User: The target is a PadR transcription regulator N-terminal domain-containing protein from Desulfosarcina: MNRNSVGPAMSQKIFSMNLEVETVSLYLLCCAVADTGAAITRTTLQDKWNGSRASLERELRRLEEKNILCRDDAEAEGYPVYQMVGEKRWR

The starting binder is a nanobody, numbered sequentially along its chain: EVQLVESGGGLVQAGGSLGLSCSASGLTFSEDIMGWYRQAPGKQREFVARILSSGNTNYADTVKGRFTISRDNAKNTVYLQMNSLKPEDTAVYYCSSKVSYDTRYWGQGTLVTVSS

The two are predicted to dock like this:
Amino acid sequence: MNRNSVGPAMSQKIFSMNLEVETVSLYLLCCAVADTGAAITRTTLQDKWNGSRASLERELRRLEEKNILCRDDAEAEGYPVYQMVGEKRWR
Amino acid sequence: EVQLVESGGGLVQAGGSLGLSCSASGLTFSEDIMGWYRQAPGKQREFVARILSSGNTNYADTVKGRFTISRDNAKNTVYLQMNSLKPEDTAVYYCSSKVSYDTRYWGQGTLVTVSS
Repeated sequence: MNRNSVGPAMSQKIFSMNLEVETVSLYLLCCAVADTGAAITRTTLQDKWNGSRASLERELRRLEEKNILCRDDAEAEGYPVYQMVGEKRWR
Repeated sequence: EVQLVESGGGLVQAGGSLGLSCSASGLTFSEDIMGWYRQAPGKQREFVARILSSGNTNYADTVKGRFTISRDNAKNTVYLQMNSLKPEDTAVYYCSSKVSYDTRYWGQGTLVTVSS
């Protein structure tokens, strides 16, 4: 992959949100997954997540509550797909 | 004010094709998760297709290979191309926009009737 971007691959705002290290780590993992063009799901994240399944679910919820991640979970689908939210919408 | 307006519904014979569109206003459309859902009489609304801001798509198993979702960010419009239609596809089709983790908008729906 060849990139000459002058901007960061991730938002620098993540470091000013007063988030725990583990929460920032999941954000960075989400950035990495998105950069490959893969869908951000529990499955794609779990493959690379160093912690427990419970910690992954906890940190996903934390990112959702800050509106850093957004998901569309269809009632019949069973596995939510997450999208990275633009930093202007973070809370 | 956010508005999602579906169009393109109608009566079509089994095996036929139909294209739906959904025009969005009042949104930062290019950043939203857009989707199509449908509800048949007496049934719960069900997922049909979604398209992320990245262009990644997902489909319900019942429509894979027959339906295609796409978006045109310049026109603030999401589309659903429906091919090889079956009577079981008869439903009111709804456009959806997921804006944030706790905010989703729905259109009014457009009726698709597939006759045998």

Where is the site?

Advisor: It spans target strand residues Leu69 to Asp72, Val81 and Gln83, helical Glu64 and Arg89, and loop residues including Ala39, Asn67 and Arg91. Every structure and every gain, loss or tie here is a computational estimate, not a measurement.

User: The first variant puts isoleucine in place of the binder's Asn56, which grazes target Ala39 from CDR2, and tyrosine in place of CDR3's Val99, whose backbone hydrogen-bonds to target Arg89. Is binding increased, decreased or unchanged?

Advisor: Increased, by prediction, so this becomes the parent sequence, the best so far. Ile56 packs against Ala39, while Tyr99 keeps the backbone bond and rests against Arg89. Either added contact could explain the gain.

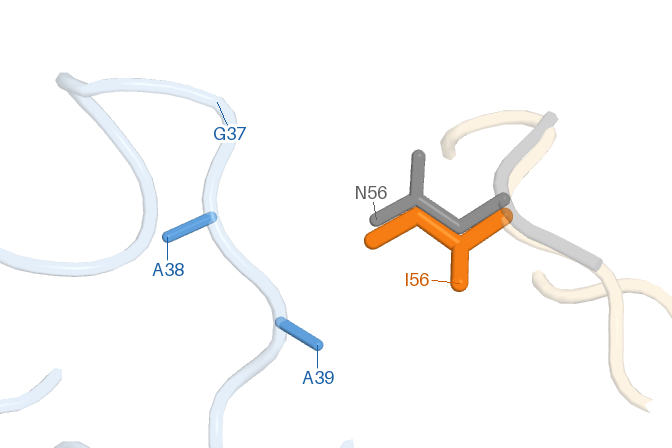
Isoleucine in place of Asn56 near target Gly37, Ala38 and Ala39, with the old side chain gray, the new orange and the target blue. Only one of the repeated predictions is pictured each time, with dashes for its possible hydrogen bonds; some don't hold up in repeat predictions, and the text doesn't count them.

User: Take aspartate in place of Leu52, which packs against target Val81 and Gln83, and glycine in place of Ser100, which skims target Asn67, Cys70 and Arg91. Does this outperform the parent sequence?

Advisor: No, it is predicted to underperform badly, with no reliable binding arrangement. Burying a charge against valine may be costly, or glycine may loosen CDR3.

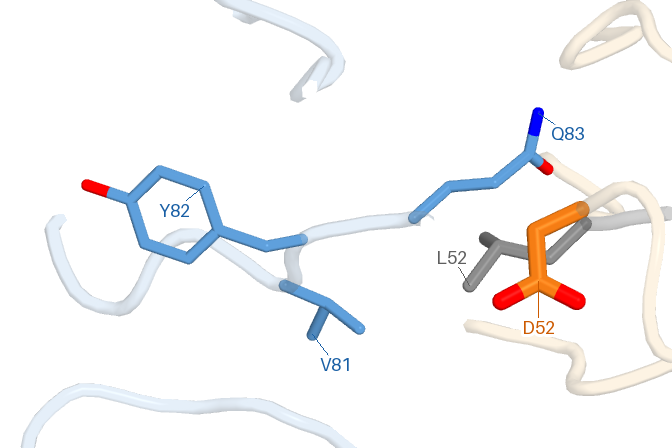
Aspartate in place of Leu52, overlaid on the parent's pose, near target Val81 and Gln83.

User: Does phenylalanine in place of that same Leu52 favor binding or disfavor it?

Advisor: Neither, the predictions suggest, so leucine stays. The ring also lies against Val81 and Gln83, though binder Tyr37 loses contact with target Ala74. Either hydrophobic side chain seems to serve.

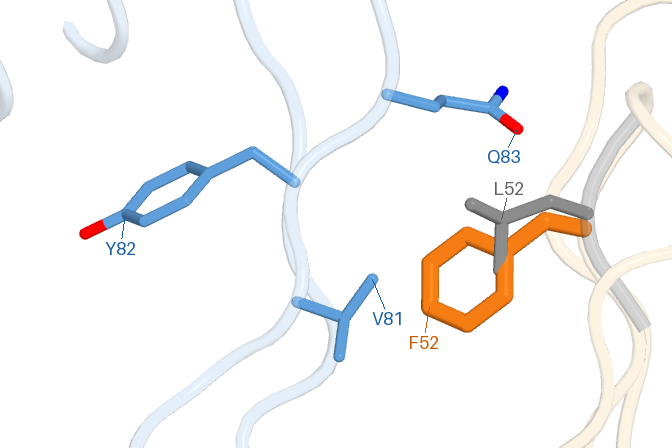
Phenylalanine in place of Leu52 near target Val81 and Gln83.

User: Is histidine in place of Tyr99, the partner of target Arg89, deleterious?

Advisor: No, it is predicted to be neutral, and tyrosine stays. Histidine keeps the backbone bond and trades packing for another hydrogen bond to Arg89, perhaps an even exchange.

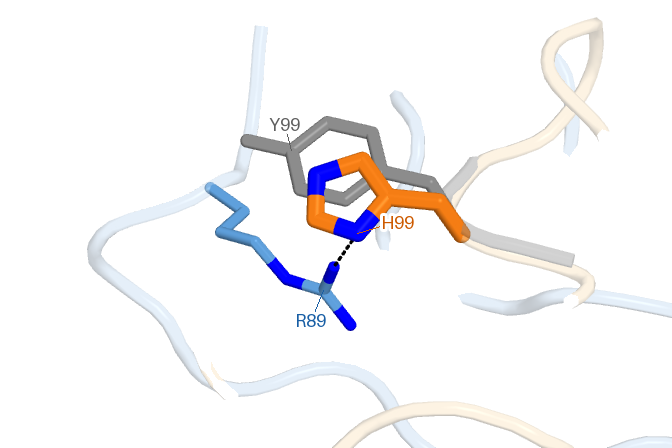
Histidine in place of Tyr99 beside target Arg89.

User: Consider threonine in place of CDR1's Asp32, salt-bridged to target Arg89, and alanine in place of Ser53, which hydrogen-bonds to target Gln83 through backbone and side chain. Is this a worse binder?

Advisor: No, it is predicted to bind better, and both mutations are kept. Thr32 only brushes Gln83, and Ala53 retains the backbone bond. Binder Arg50 gains contact with target Val81, and binder Asn58 and Tyr59 reach target Glu77. A slight repositioning may outweigh the lost polar contacts.

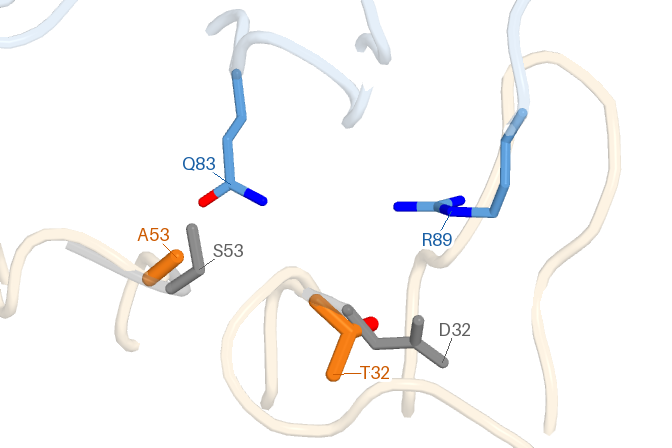
Alanine in place of Ser53 and threonine in place of Asp32 near target Gln83 and Arg89.

User: What about arginine in place of Asn58, now against target Glu77, with tryptophan in place of Asp102, salt-bridged to target Arg91? Worth it?

Advisor: Probably not; predicted binding falls sharply, and no convincing complex emerges. Tryptophan cannot replace the charge pairing, though arginine's bulk could also contribute.

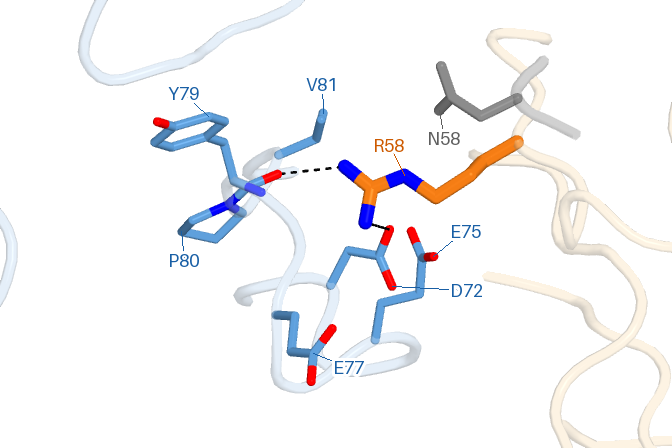
Arginine in place of Asn58 near target Glu75, Glu77 and Val81.

User: Classify the effect of aspartate in place of Asn58 with phenylalanine in place of Tyr101, which lies against target Glu64, Glu65 and Asn67.

Advisor: Predicted binding is unchanged, so neither is adopted. Asp58 makes no lasting contact, and binder Tyr59 releases target Glu77. Phe101 preserves the packing and a backbone bond to Asn67, suggesting that the hydroxyl and the Glu77 contacts matter little.

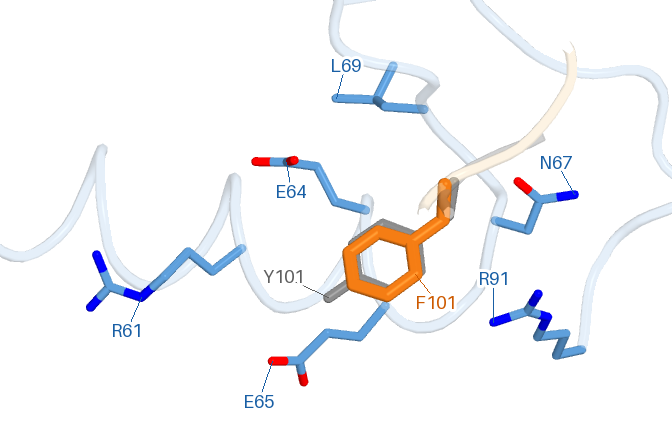
Phenylalanine in place of Tyr101 near target Glu64, Glu65 and Asn67.

User: Take tyrosine in place of Asn58 and glutamine in place of Lys98, which packs against target Cys70 and hydrogen-bonds to target Arg71's backbone. Is it correct that this beats the parent sequence?

Advisor: No, it is predicted to do far worse, without a dependable pose. Glutamine, shorter and uncharged, may miss that strand's backbone, but the tyrosine could also be responsible.

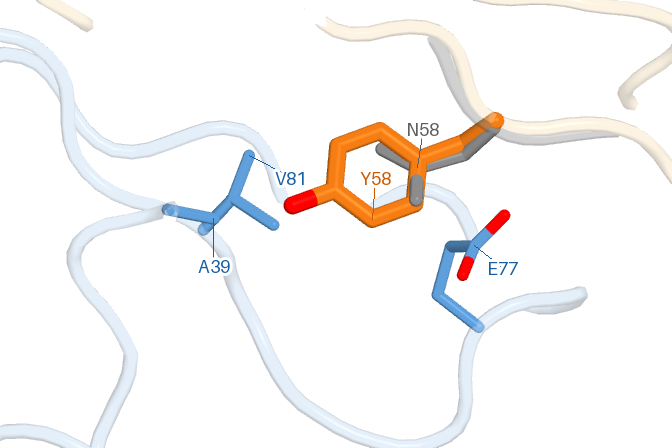
Tyrosine in place of Asn58, overlaid on the parent's pose, near target Ala39, Glu77 and Val81.

User: Now tyrosine in place of Ser100, lightly touching target Asn67, Cys70 and Arg89, and lysine in place of Tyr101, against target Glu64, Glu65 and Asn67. Is binding favored or disfavored?

Advisor: Disfavored, by prediction. Tyr100 packs against Asn67 and Arg89 and hydrogen-bonds to the latter, but Lys101 contacts only Glu64. Backbone bonds to Asn67 and Arg89 disappear, suggesting that CDR3 is displaced.

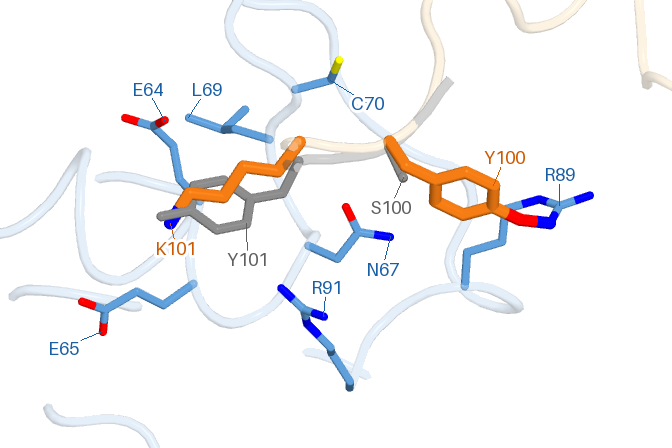
Lysine in place of Tyr101 and tyrosine in place of Ser100 near target Glu64, Asn67 and Arg89.

User: Is alanine alone in place of Tyr101 deleterious?

Advisor: No, it is predicted to be advantageous and joins the parent sequence. Ala101 gives up target Glu65 but still packs against Glu64 and Asn67, keeping the backbone bond to Asn67. The ring appears unnecessary, though the contacts do not explain why removing it helps.

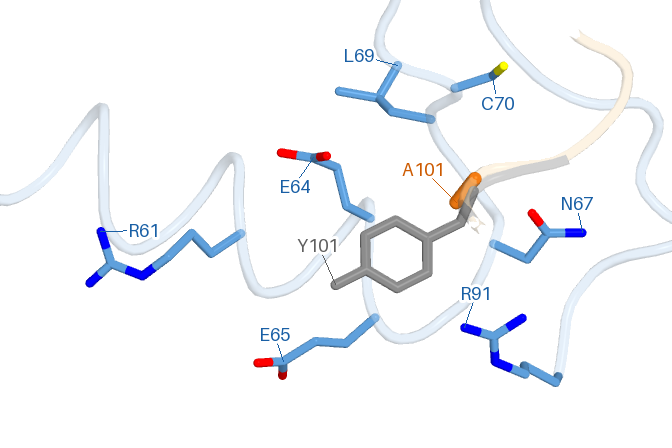
Alanine in place of Tyr101 near target Glu64, Glu65 and Asn67.

User: Is the binder worse with asparagine in place of Ser100, which now just brushes target Asn67 and Cys70?

Advisor: No, it is expected to bind better, and Asn100 is carried forward. It packs against Asn67 and hydrogen-bonds to both Asn67 and target Arg89. A compact amide can donate and accept hydrogen bonds, which probably suits this gap.

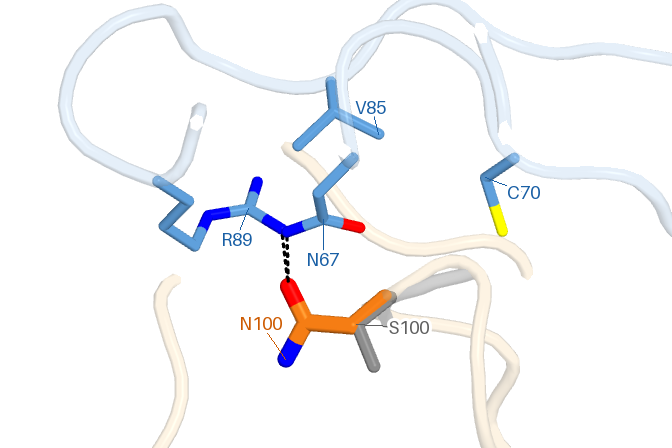
Asparagine in place of Ser100 near target Asn67, Cys70 and Arg89.

User: Is it worth putting serine in place of Thr32, which grazes target Gln83, and histidine in place of that bridging Asn100?

Advisor: Probably not; a large drop in binding is predicted. Ser32 still grazes Gln83, while His100 merely rests against target Arg89. Binder Tyr99 loses its backbone bond and Ala101 its packing, so the ring may unseat CDR3, although serine could contribute.

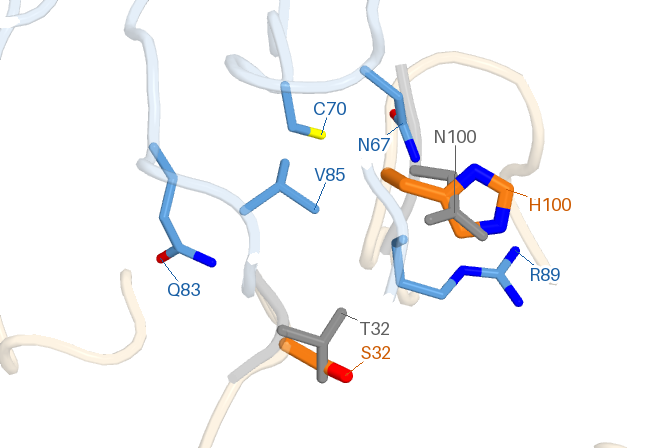
Histidine in place of Asn100 and serine in place of Thr32 near target Asn67, Gln83 and Arg89.

User: How would you classify asparagine in place of Thr32 with lysine in place of Arg104, which is salt-bridged to target Asp72?

Advisor: Predicted binding is greatly decreased. Lys104 keeps the salt bridge and Asn32 hydrogen-bonds to target Arg89, but binder Lys98, Tyr99 and Asn100 each lose a hydrogen bond. Either mutation may shift CDR3.

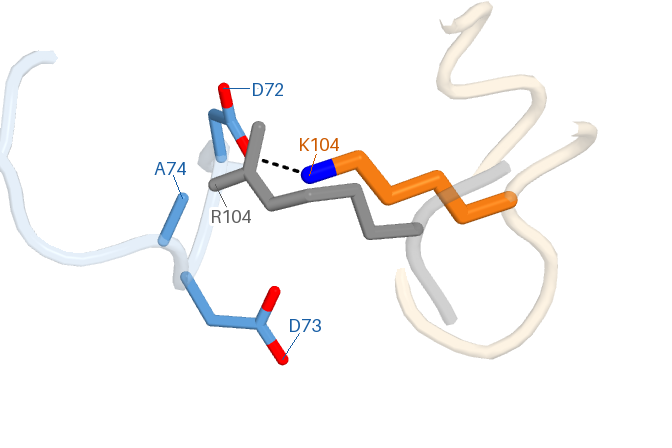
Lysine in place of Arg104 near target Asp72, Asp73 and Ala74.

User: Does arginine in place of Ile33, packed against target Asp72 and Gln83, with leucine in place of Arg104, outperform the parent sequence?

Advisor: No, it falls far short in the predictions, with no trustworthy pose. Leucine cannot pair with Asp72's charge, and arginine may crowd isoleucine's space.

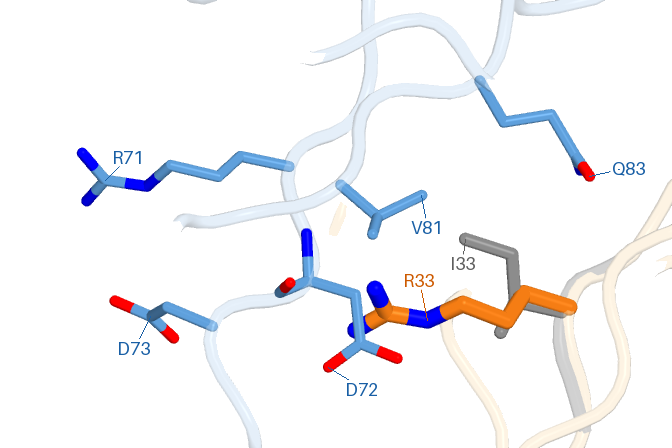
Arginine in place of Ile33, overlaid on the parent's pose, near target Arg71, Asp72 and Gln83.

User: Does tyrosine alone in place of Thr32, beside target Gln83, favor binding?

Advisor: It strongly disfavors predicted binding. Tyr32 only skims Gln83 and target Arg89, yet binder Tyr99 loses its backbone bond to Arg89 and Asn100 leaves target Asn67. Position 32 probably acts indirectly, by influencing how CDR3 sits.

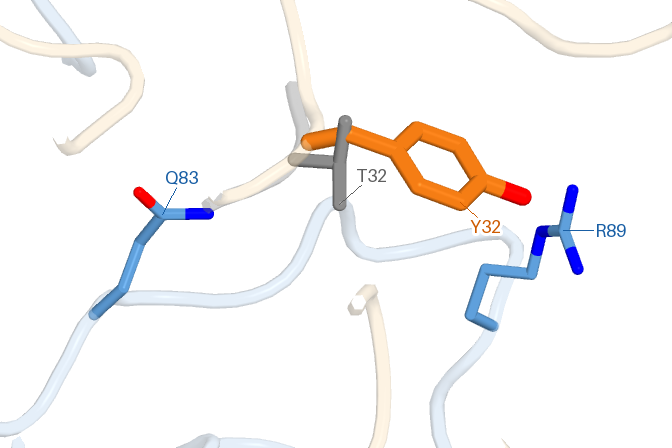
Tyrosine in place of Thr32 near target Gln83 and Arg89.

User: Binder Glu31 salt-bridges to target Arg89 and makes a backbone bond to target Gln83, while Tyr99 packs against and hydrogen-bonds to Arg89. Is leucine in place of Glu31 with tryptophan in place of Tyr99 deleterious?

Advisor: Yes, severely so by prediction, and the pose becomes uncertain. Both mutations alter Arg89's partners, so the lost charge, the larger ring or both may be responsible.

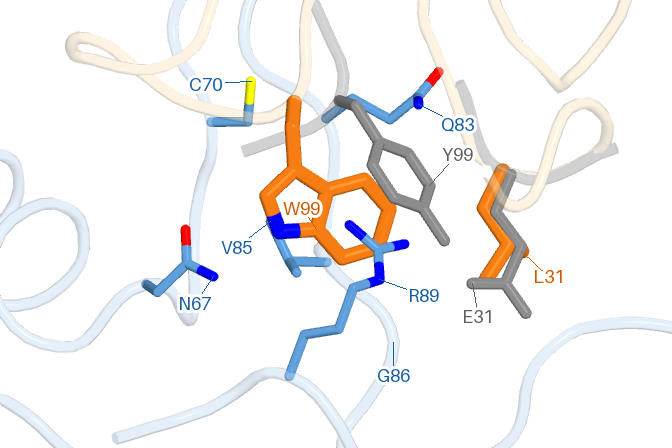
Tryptophan in place of Tyr99 and leucine in place of Glu31, overlaid on the parent's pose, near target Gln83 and Arg89.

User: Is the binder worse with tyrosine in place of both Asn100, which links target Asn67 and Arg89, and Asp102, which pairs with target Arg91?

Advisor: Yes, it is predicted to bind far worse. Tyr100 packs against Asn67 and Arg89 without asparagine's hydrogen bonds, and Tyr102 only grazes target Glu64. Binder Tyr99's backbone bond also goes. Bulk seems a poor substitute for these polar contacts.

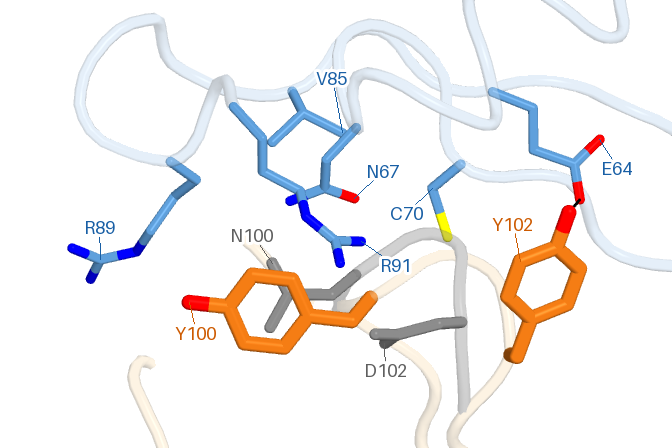
Tyrosine in place of Asn100 and Asp102 near target Glu64, Asn67, Arg89 and Arg91.

User: Which design is best overall?

Advisor: The one carrying Thr32, Ala53, Ile56, Tyr99, Asn100 and Ala101, with a confidently modelled interface and far better predicted binding than the start: EVQLVESGGGLVQAGGSLGLSCSASGLTFSETIMGWYRQAPGKQREFVARILASGITNYADTVKGRFTISRDNAKNTVYLQMNSLKPEDTAVYYCSSKYNADTRYWGQGTLVTVSS

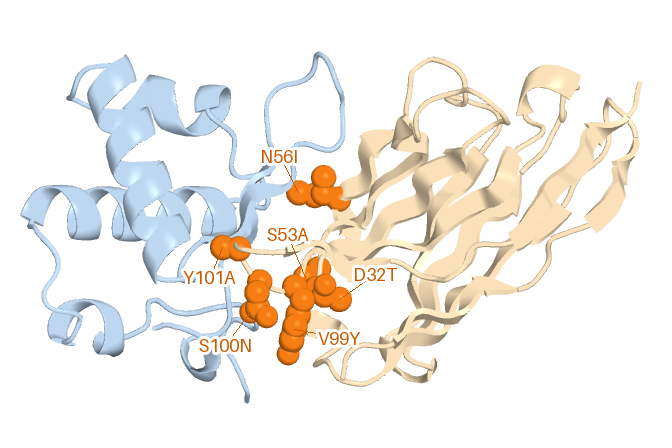
The final complex, with the target pale blue, the binder pale orange and side chains that differ from the start as orange spheres.

User: What does this target want from a binder?

Advisor: The predictions favor a closely seated CDR3: tyrosine or histidine at 99 against target Arg89, asparagine at 100 linking target Asn67 and Arg89, and a small alanine at 101. Around these, binder Glu31 pairs with target Arg89, Asp102 with target Arg91, and Arg50 and Arg104 with target Asp72, while Lys98 holds target Arg71's backbone. Variants altering positions 31, 98, 102 or 104 all fare much worse, though always with a second mutation.

Hydrophobic side chains suit the rest: binder Ile33 against target Asp72 and Gln83, leucine or phenylalanine at 52 against target Val81, and Ile56 against target Ala38 and Ala39. Threonine at 32 with alanine at 53 is favored too.

The predictions argue against tyrosine at 32 and, less directly, rings at 100 or 102, charge at 33 or 52, and anything that breaks CDR3's backbone bonds to the target.